# Fitting a minibinder to a bacterial cytochrome c

How can a small helical protein cover a surface that is both greasy and charged? On this gammaproteobacterial cytochrome c, methionines, a leucine and glycines lie among arginines and lysine, so a binder must bury hydrocarbon without stranding charges.

Target: MTKVIRVLTFLLLSSATTTATANPEGEARYRQGVMKSVGGHMTAIGMIMRQGIHTDALKFHADAMASLAKQSKNIYPEGSDVSRSEALPAIWEQAKAFQKATQRFIDASEAFAEAAGSGDQRAVGQALRGLGGSCKGCHDDFRAES

Starting binder: SKEEEEKELKAFQDEVRALLKEGKKGNYKKILAVFEKMAKNPDYKKPALDLALEAGEKFPDYLGEFMYYVYAN

A model of the two together, with the target as the first chain:
């Protein structure tokens, strides 16, 4: 009699599923901070490319972009879709497609960082097109229109 | 012709700047459509980059998309 009760109690505990984040608001704010940092580096890169100022810092901004891109796969825990968030439910409903979009962003950022270190302005422009395309690809499918 | 290009470029710049002045958040879609049109002429690349940086002040989250079209050629 008592052995059966202990087994049933253990089986009930094994039904626990993936839980939502304990701090959904904090996760959304952190995500926004990461994305604002990406935006800031993109602005600096754009100004370097247009005005030819701080050209020696292009590699710095490109490397920072690549680091932020790697973090982008860690900033969408389940349950962090709060009212302040512009993230679409598709991020969690189509997780495989979102992972591919995130990986394209990572790959494009790394290609841009390699080009920025090469001194080849044509390569830089081509890689920047790829980086911009990865931003567009993710936003088209996974970001709310405001 | 260069004269036709200058008029067309000014019209694109005026359209984007009017959309920026209006200040509606949804205007980024209309602005993106203008950048897509500008991308058809590689001679517009430098002024398109200027305009993209200007638009990115109002729409920082879409600067990468504006620049995608600037570097499309």
């Amino acid at each position: 009699m008592t052995k059966v009760i202990r087994v049933l109690t253990f089986l009930l505990l094994s039904s626990a599923t993936t839980t939502a984040t304990a701090n959904p608001e904090g996760e959304a704010r952190y995500r926004q901070g990461v994305m604002k940092s990406v935006g800031g580096h993109m602005t600096a890169i754009g100004m370097i490319m247009r005005q030819g100022i701080h050209t020696d810092a292009l590699k710095f901004h490109a490397d920072a972009m690549a680091s932020l891109a790697k973090q982008s796969k860690n900033i969408y825990p389940e349950g962090s879709d709060v009212s302040r968030s512009e993230a679409l439910p598709a991020i969690w409903e189509q997780a495989k497609a979102f992972q591919k979009a995130t990986q394209r962003f990572i790959d494009a950022s790394e290609a841009f960082a390699e080009a920025a270190g090469s001194g080849d302005q044509r390569a830089v422009g081509q890689a920047l097109r790829g980086l911009g395309g990865s931003c567009k690809g993710c936003h088209d499918d996974f970001r709310a229109e405001s | 012709s260069k004269e036709e290009e200058e008029k067309e470029l000014k019209a694109f710049q005026d359209e984007v700047r009017a959309l920026l002045k209006e200040g509606k958040k949804g205007n980024y879609k209309k602005i993106l459509a203008v950048f897509e049109k500008m991308a058809k002429n590689p001679d517009y690349k430098k002024p398109a980059l200027d305009l993209a940086l200007e638009a990115g002040e109002k729409f920082p989250d879409y600067l990468g998309e504006f620049m995608y079209y600037v570097y499309a050629n």

All structures and outcomes here are computed, and none has been checked by experiment. Each round mutates the incumbent, the best binder so far, and is judged against it.

## Round 1

Q: Binder Y28 grazes target E145, while Y71 rests on target M49, G125, L128 and R129. What is the predicted outcome of Y28->H with Y71->L?

A: A reduction. H28 has no stable partner, and L71 reaches only L128 and R129. Lost ring coverage may matter, but the mutations cannot be separated.

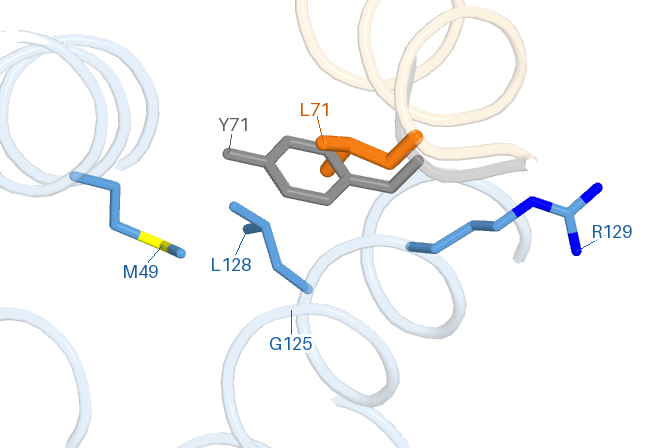
Y71->L beside target M49, G125, L128 and R129, with the old side chain gray, the new orange and target residues blue. Here and below, any dashes link polar atoms that lie close in one sampled model; the text counts only contacts that most of the models share.

## Round 2

Q: Binder G64 lightly brushes target M42 and G132. Is G64->L predicted to be better, worse or a tie?

A: Much worse. The model cannot place the binder reliably, perhaps because leucine crowds a close approach between helices.

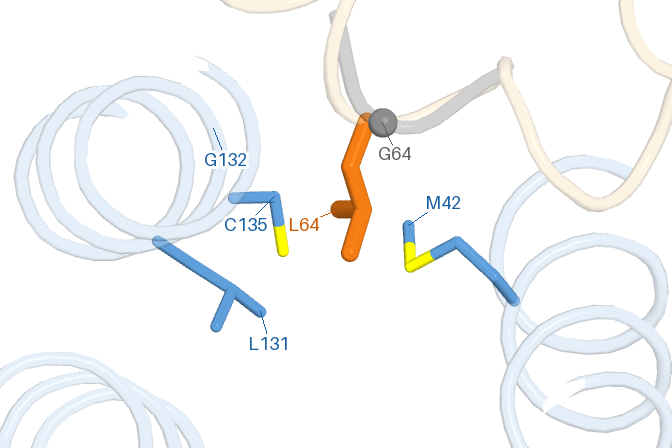
G64->L near target M42, L131, G132 and C135.

## Round 3

Q: Binder L49 lies against target M49 and R50. Does modelled binding get worse or better with L49->Y?

A: Worse, most likely. The docking becomes uncertain; a rigid, larger ring may not fit where leucine does.

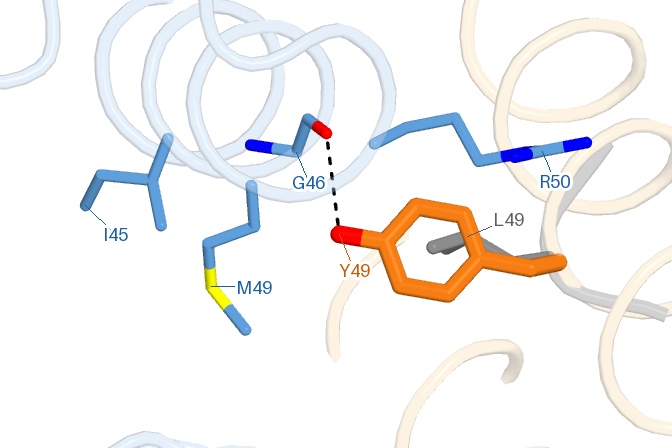
L49->Y near target I45, G46, M49 and R50.

## Round 4

Q: What does G64->N, at the binder glycine skimming target M42 and G132, do to predicted binding?

A: It weakens it greatly, leaving no dependable pose. Polar and greasy replacements both fare badly, suggesting a lack of room.

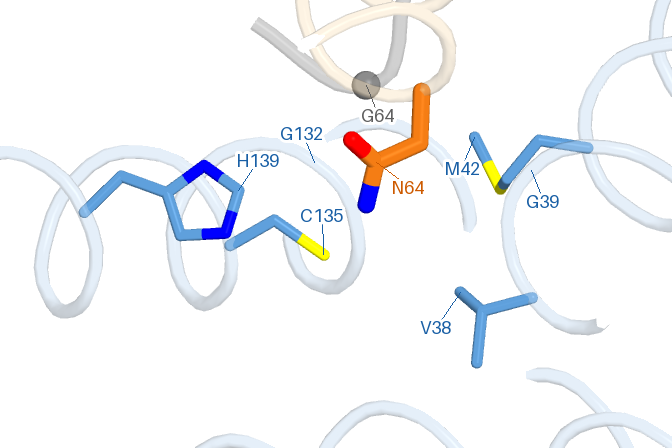
G64->N near target M42, G132, C135 and H139.

## Round 5

Q: Binder Y71 covers target M49, G125, L128 and R129. After Y71->N, is the binder expected to attach better?

A: No, far less well, and its placement is uncertain. A short amide probably cannot cover this largely nonpolar patch.

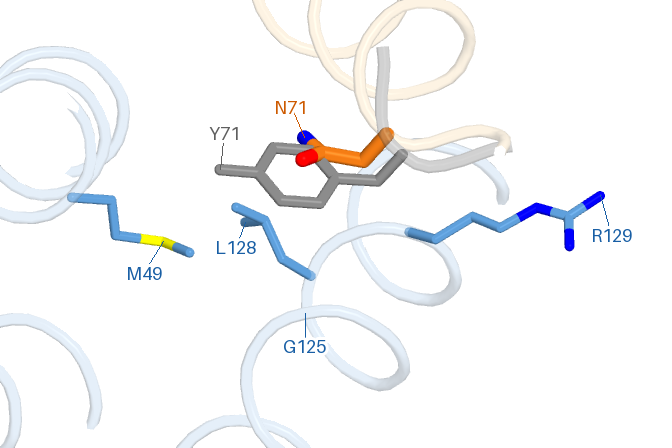
Y71->N beside target M49, G125, L128 and R129.

## Round 6

Q: Binder D50 leans on target R50 and forms a salt bridge with it. What is the predicted outcome of D50->T?

A: An improvement, and this becomes the incumbent. T50 hydrogen-bonds to R50, as does the backbone of binder K46. Compact threonine may let the arginine settle against the helix, offsetting the lost charge pair.

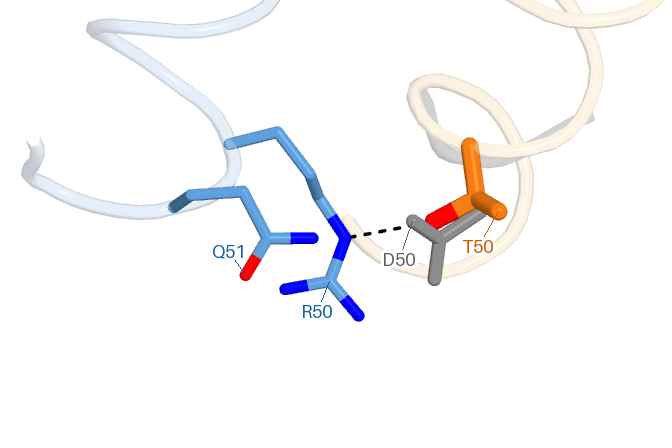
D50->T beside target R50 and Q51.

## Round 7

Q: Binder A72 just reaches target R129. Is A72->Y better, worse or a tie in the prediction?

A: Much worse. No trustworthy arrangement emerges, possibly because the ring crowds R129.

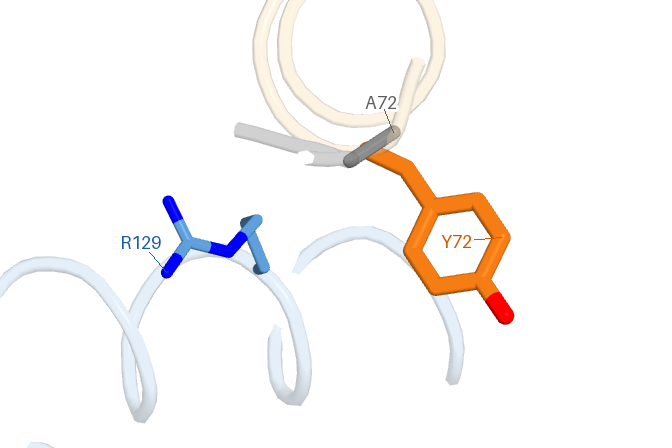
A72->Y beside target R129.

## Round 8

Q: Binder L53 sits on target G46, M47 and R50, and A72 grazes target R129. Do L53->F and A72->P together help or hurt modelled binding?

A: They most likely hurt it badly, and the pose is unresolved. Phenylalanine could overfill its site or proline distort the helix; neither is isolated.

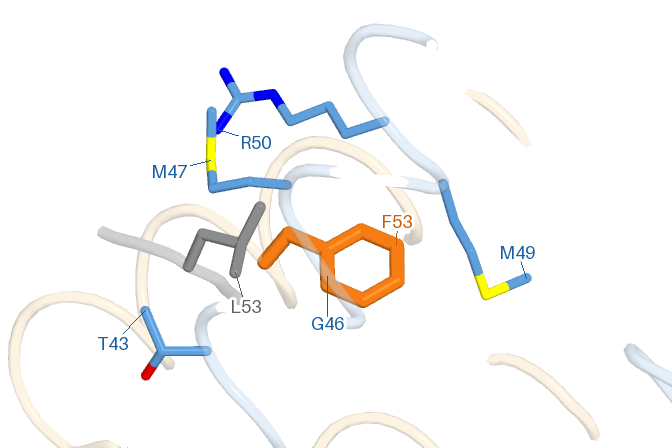
L53->F near target T43, G46, M47 and R50.

## Round 9

Q: Binder K46 hydrogen-bonds to target R50 through its backbone. What does K46->E do to predicted binding?

A: Nothing notable, so the incumbent stays. E46 keeps that bond, which may explain why reversing the side chain's charge matters little.

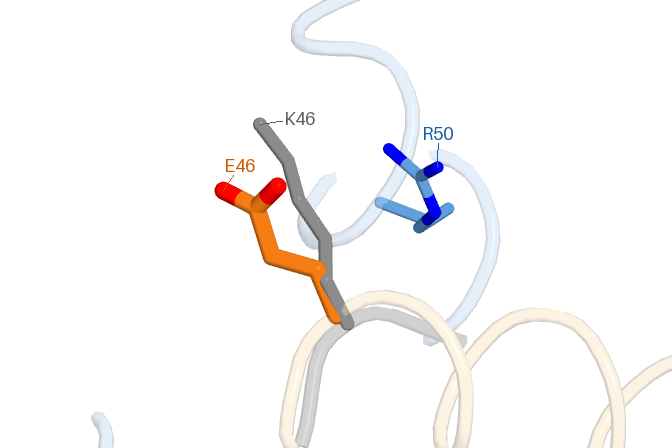
K46->E beside target R50.

## Round 10

Q: Binder K29 forms a salt bridge with target E145, and Y69 lies along target K136. Is attachment expected to improve after K29->E with Y69->A?

A: No, it falls sharply, with no reliable docking. Charge repulsion, loss of the ring or both could be responsible.

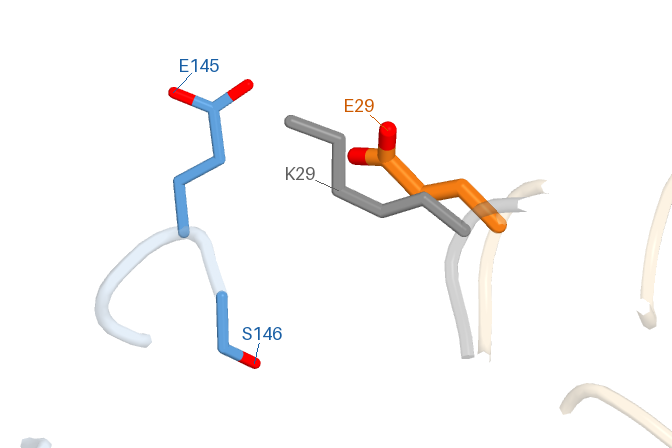
K29->E near target E145 and S146.

## Round 11

Q: Binder K25 rests against target S146. What is the computed outcome of K25->S?

A: No meaningful shift, and the mutation is not kept. S25 hydrogen-bonds to the backbone of S146, perhaps an even trade at the interface's edge.

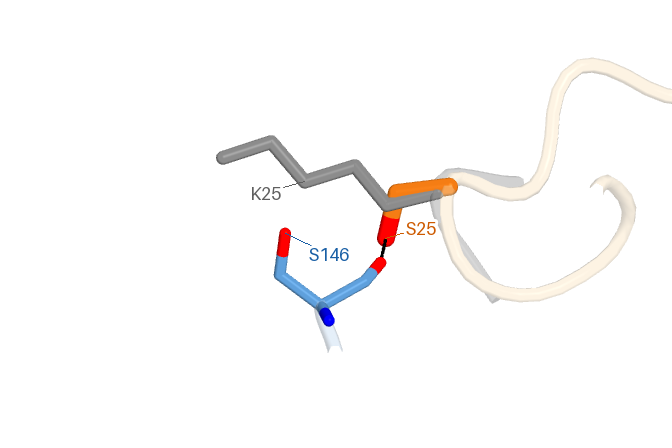
K25->S beside target S146.

## Round 12

Q: Binder A48, in the third helix, makes no lasting contact with the target. Is A48->R predicted to be better, worse or a tie?

A: Better, and it joins T50 in the incumbent. R48 has no steady partner either. Binder D61 gains a backbone hydrogen bond to target R143, and E65 is no longer close to the like-charged target D140. However, binder K46 loses its bond to target R50, and M67 leaves target L128. These shifts do not clearly explain the gain.

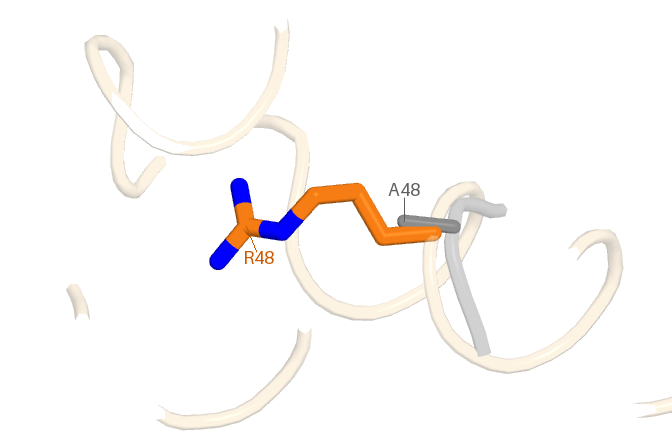
A48->R, with no target residue close enough to draw.

## Round 13

Q: Binder loop residue Y62 brushes target A144 and S146, while E65 lies against target K136 and H139, hydrogen-bonding to the histidine. Does modelled binding get worse or better with Y62->W and E65->V?

A: Much worse, most likely. Both new residues touch H139, and V65 still meets K136, but the histidine bond disappears, as does binder D61's backbone bond to target R143. Valine's lack of a polar group is a plausible cause, though tryptophan may contribute.

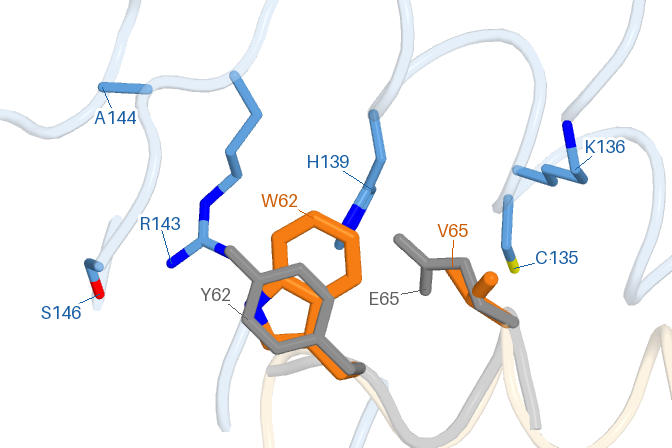
Y62->W and E65->V near target K136, H139, R143, A144 and S146.

## Round 14

Q: Binder Y71 now covers target G125, L128 and R129, with A72 grazing that arginine. What does Y71->F plus A72->F do to predicted binding?

A: It weakens it greatly and leaves the pose in doubt. A ring at 72 is already suspect from round 7, so the value of Y71's hydroxyl remains unknown.

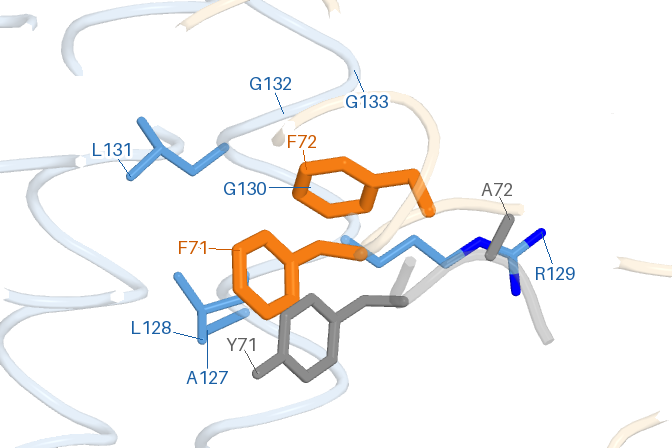
Y71->F and A72->F overlaid on the incumbent's pose, near target L128, R129 and G132.

## Round 15

Q: Binder Y69 lies along target K136. After Y69->H, is the binder expected to attach better?

A: No, far less well, with no convincing placement. Tyrosine's larger, electron-rich ring may suit lysine better than histidine or alanine does.

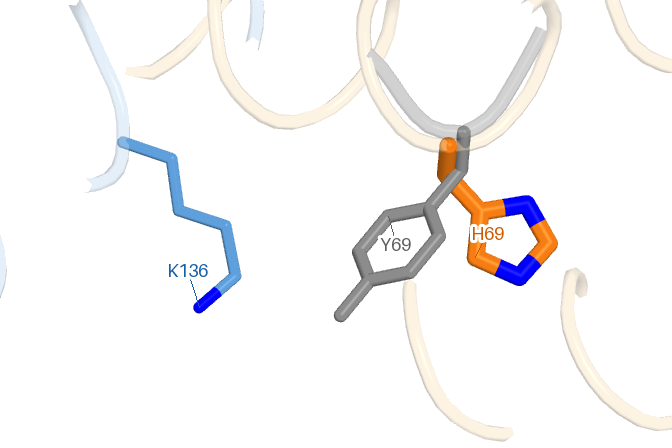
Y69->H beside target K136.

## Round 16

Q: Binder K46 now only skims target R50, and Y71 rests on target G125, L128 and R129. What is the predicted outcome of K46->P with Y71->E?

A: A large reduction, and the docking is unreliable. Proline may disturb the helix, or glutamate may suit the nonpolar patch poorly despite the nearby arginine.

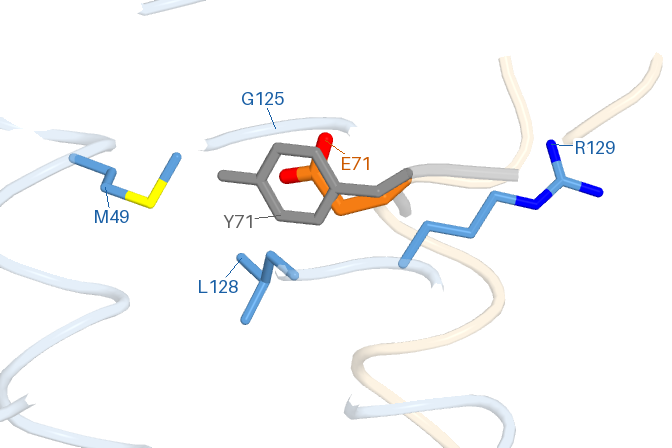
Y71->E beside target M49, G125, L128 and R129.

## Round 17

Q: Binder P47 has no regular target partner, while E65 meets target K136 and hydrogen-bonds to target H139. Is P47->A with E65->D predicted to be better, worse or a tie?

A: Better, and both enter the incumbent. A47 stays clear of the target. D65 retains the K136 and H139 contacts, including the hydrogen bond, though it sits near the like-charged target D140 and binder D61 loses its backbone bond to target R143. Alanine may steady the helix, or the shorter acid may fit better; neither can be credited alone.

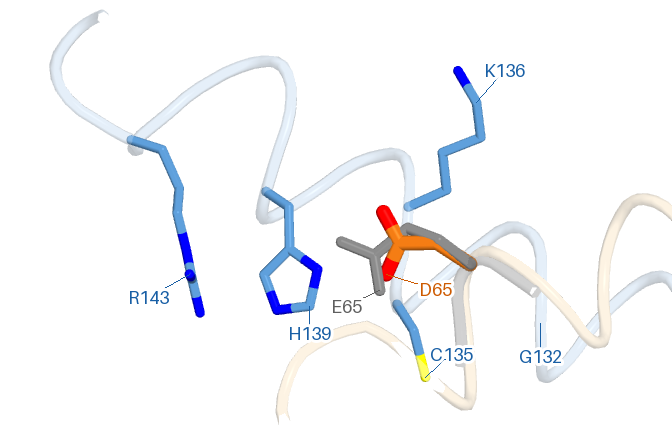
E65->D near target G132, K136, H139 and R143.

## Round 18

Q: Binder L53 nestles against target G46, M47 and R50. Does modelled binding get worse or better with L53->E?

A: Much worse, most likely. E53 gains a salt bridge to R50 and still touches M47, but leaves G46. The site seems to need leucine's shape and hydrophobicity more than a charge pair.

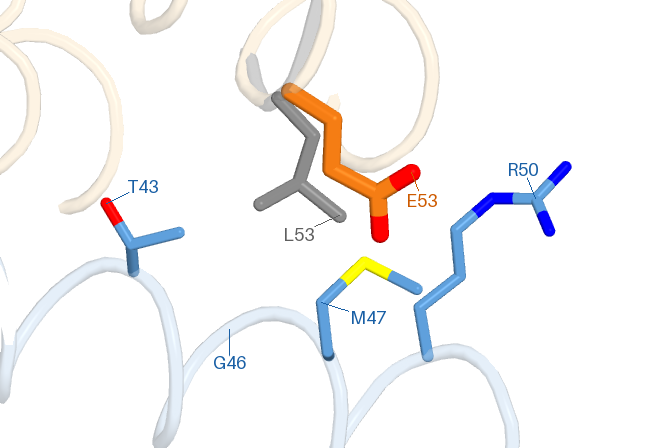
L53->E near target T43, G46, M47 and R50.

## Round 19

Q: Binder T50 hydrogen-bonds to target R50. What does T50->W do to predicted binding?

A: It weakens it greatly. W50 spreads over target M47, R50 and Q51 but loses the hydrogen bond. Broader contact apparently cannot replace a compact polar fit.

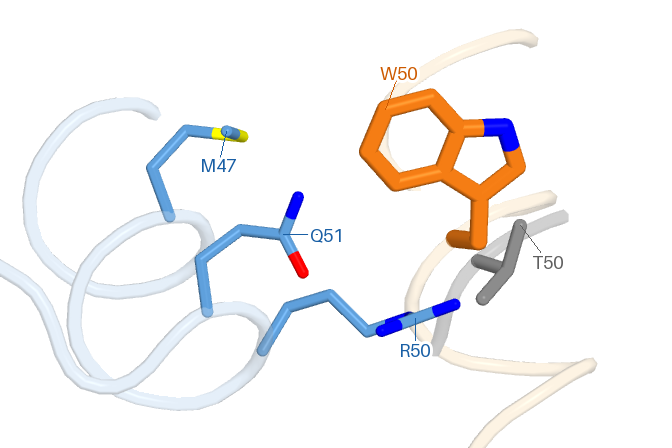
T50->W beside target M47, R50 and Q51.

## What the predictions favor

The best design comes from round 17 and carries P47->A, A48->R, D50->T and E65->D. Its interface is modelled with confidence, and it is predicted to bind far better than the starting binder.

Final binder: SKEEEEKELKAFQDEVRALLKEGKKGNYKKILAVFEKMAKNPDYKKARLTLALEAGEKFPDYLGDFMYYVYAN

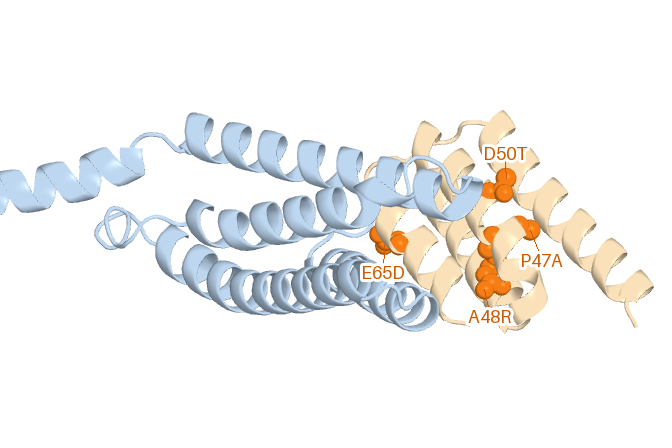
The final complex, with the target pale blue, the binder pale orange and side chains changed from the start as orange spheres.

The predictions favor a nonpolar center: binder L49 and L53 on the target stretch from G46 to R50, and glycine at binder 64. Binder L63 and M67 on target M42, and Y68 across target R129 to K136, also carry the interface, though none was mutated. Tyrosines are favored at binder 69, against target K136, and at 71, over target G125, L128 and R129.

The favored polar partners are compact: threonine at binder 50 for target R50, and an acid at 65, aspartate in the best design, for target H139. Binder Y62 adds a hydrogen bond to target R143. Away from direct contact, the best design has alanine at 47 and arginine at 48, for reasons that remain uncertain.

The models argue against added bulk at binder 49, 50, 64 and 72, smaller side chains at 69 and 71, and charge at 53. On this arginine-rich surface, an extra salt bridge is no guarantee of stronger predicted binding.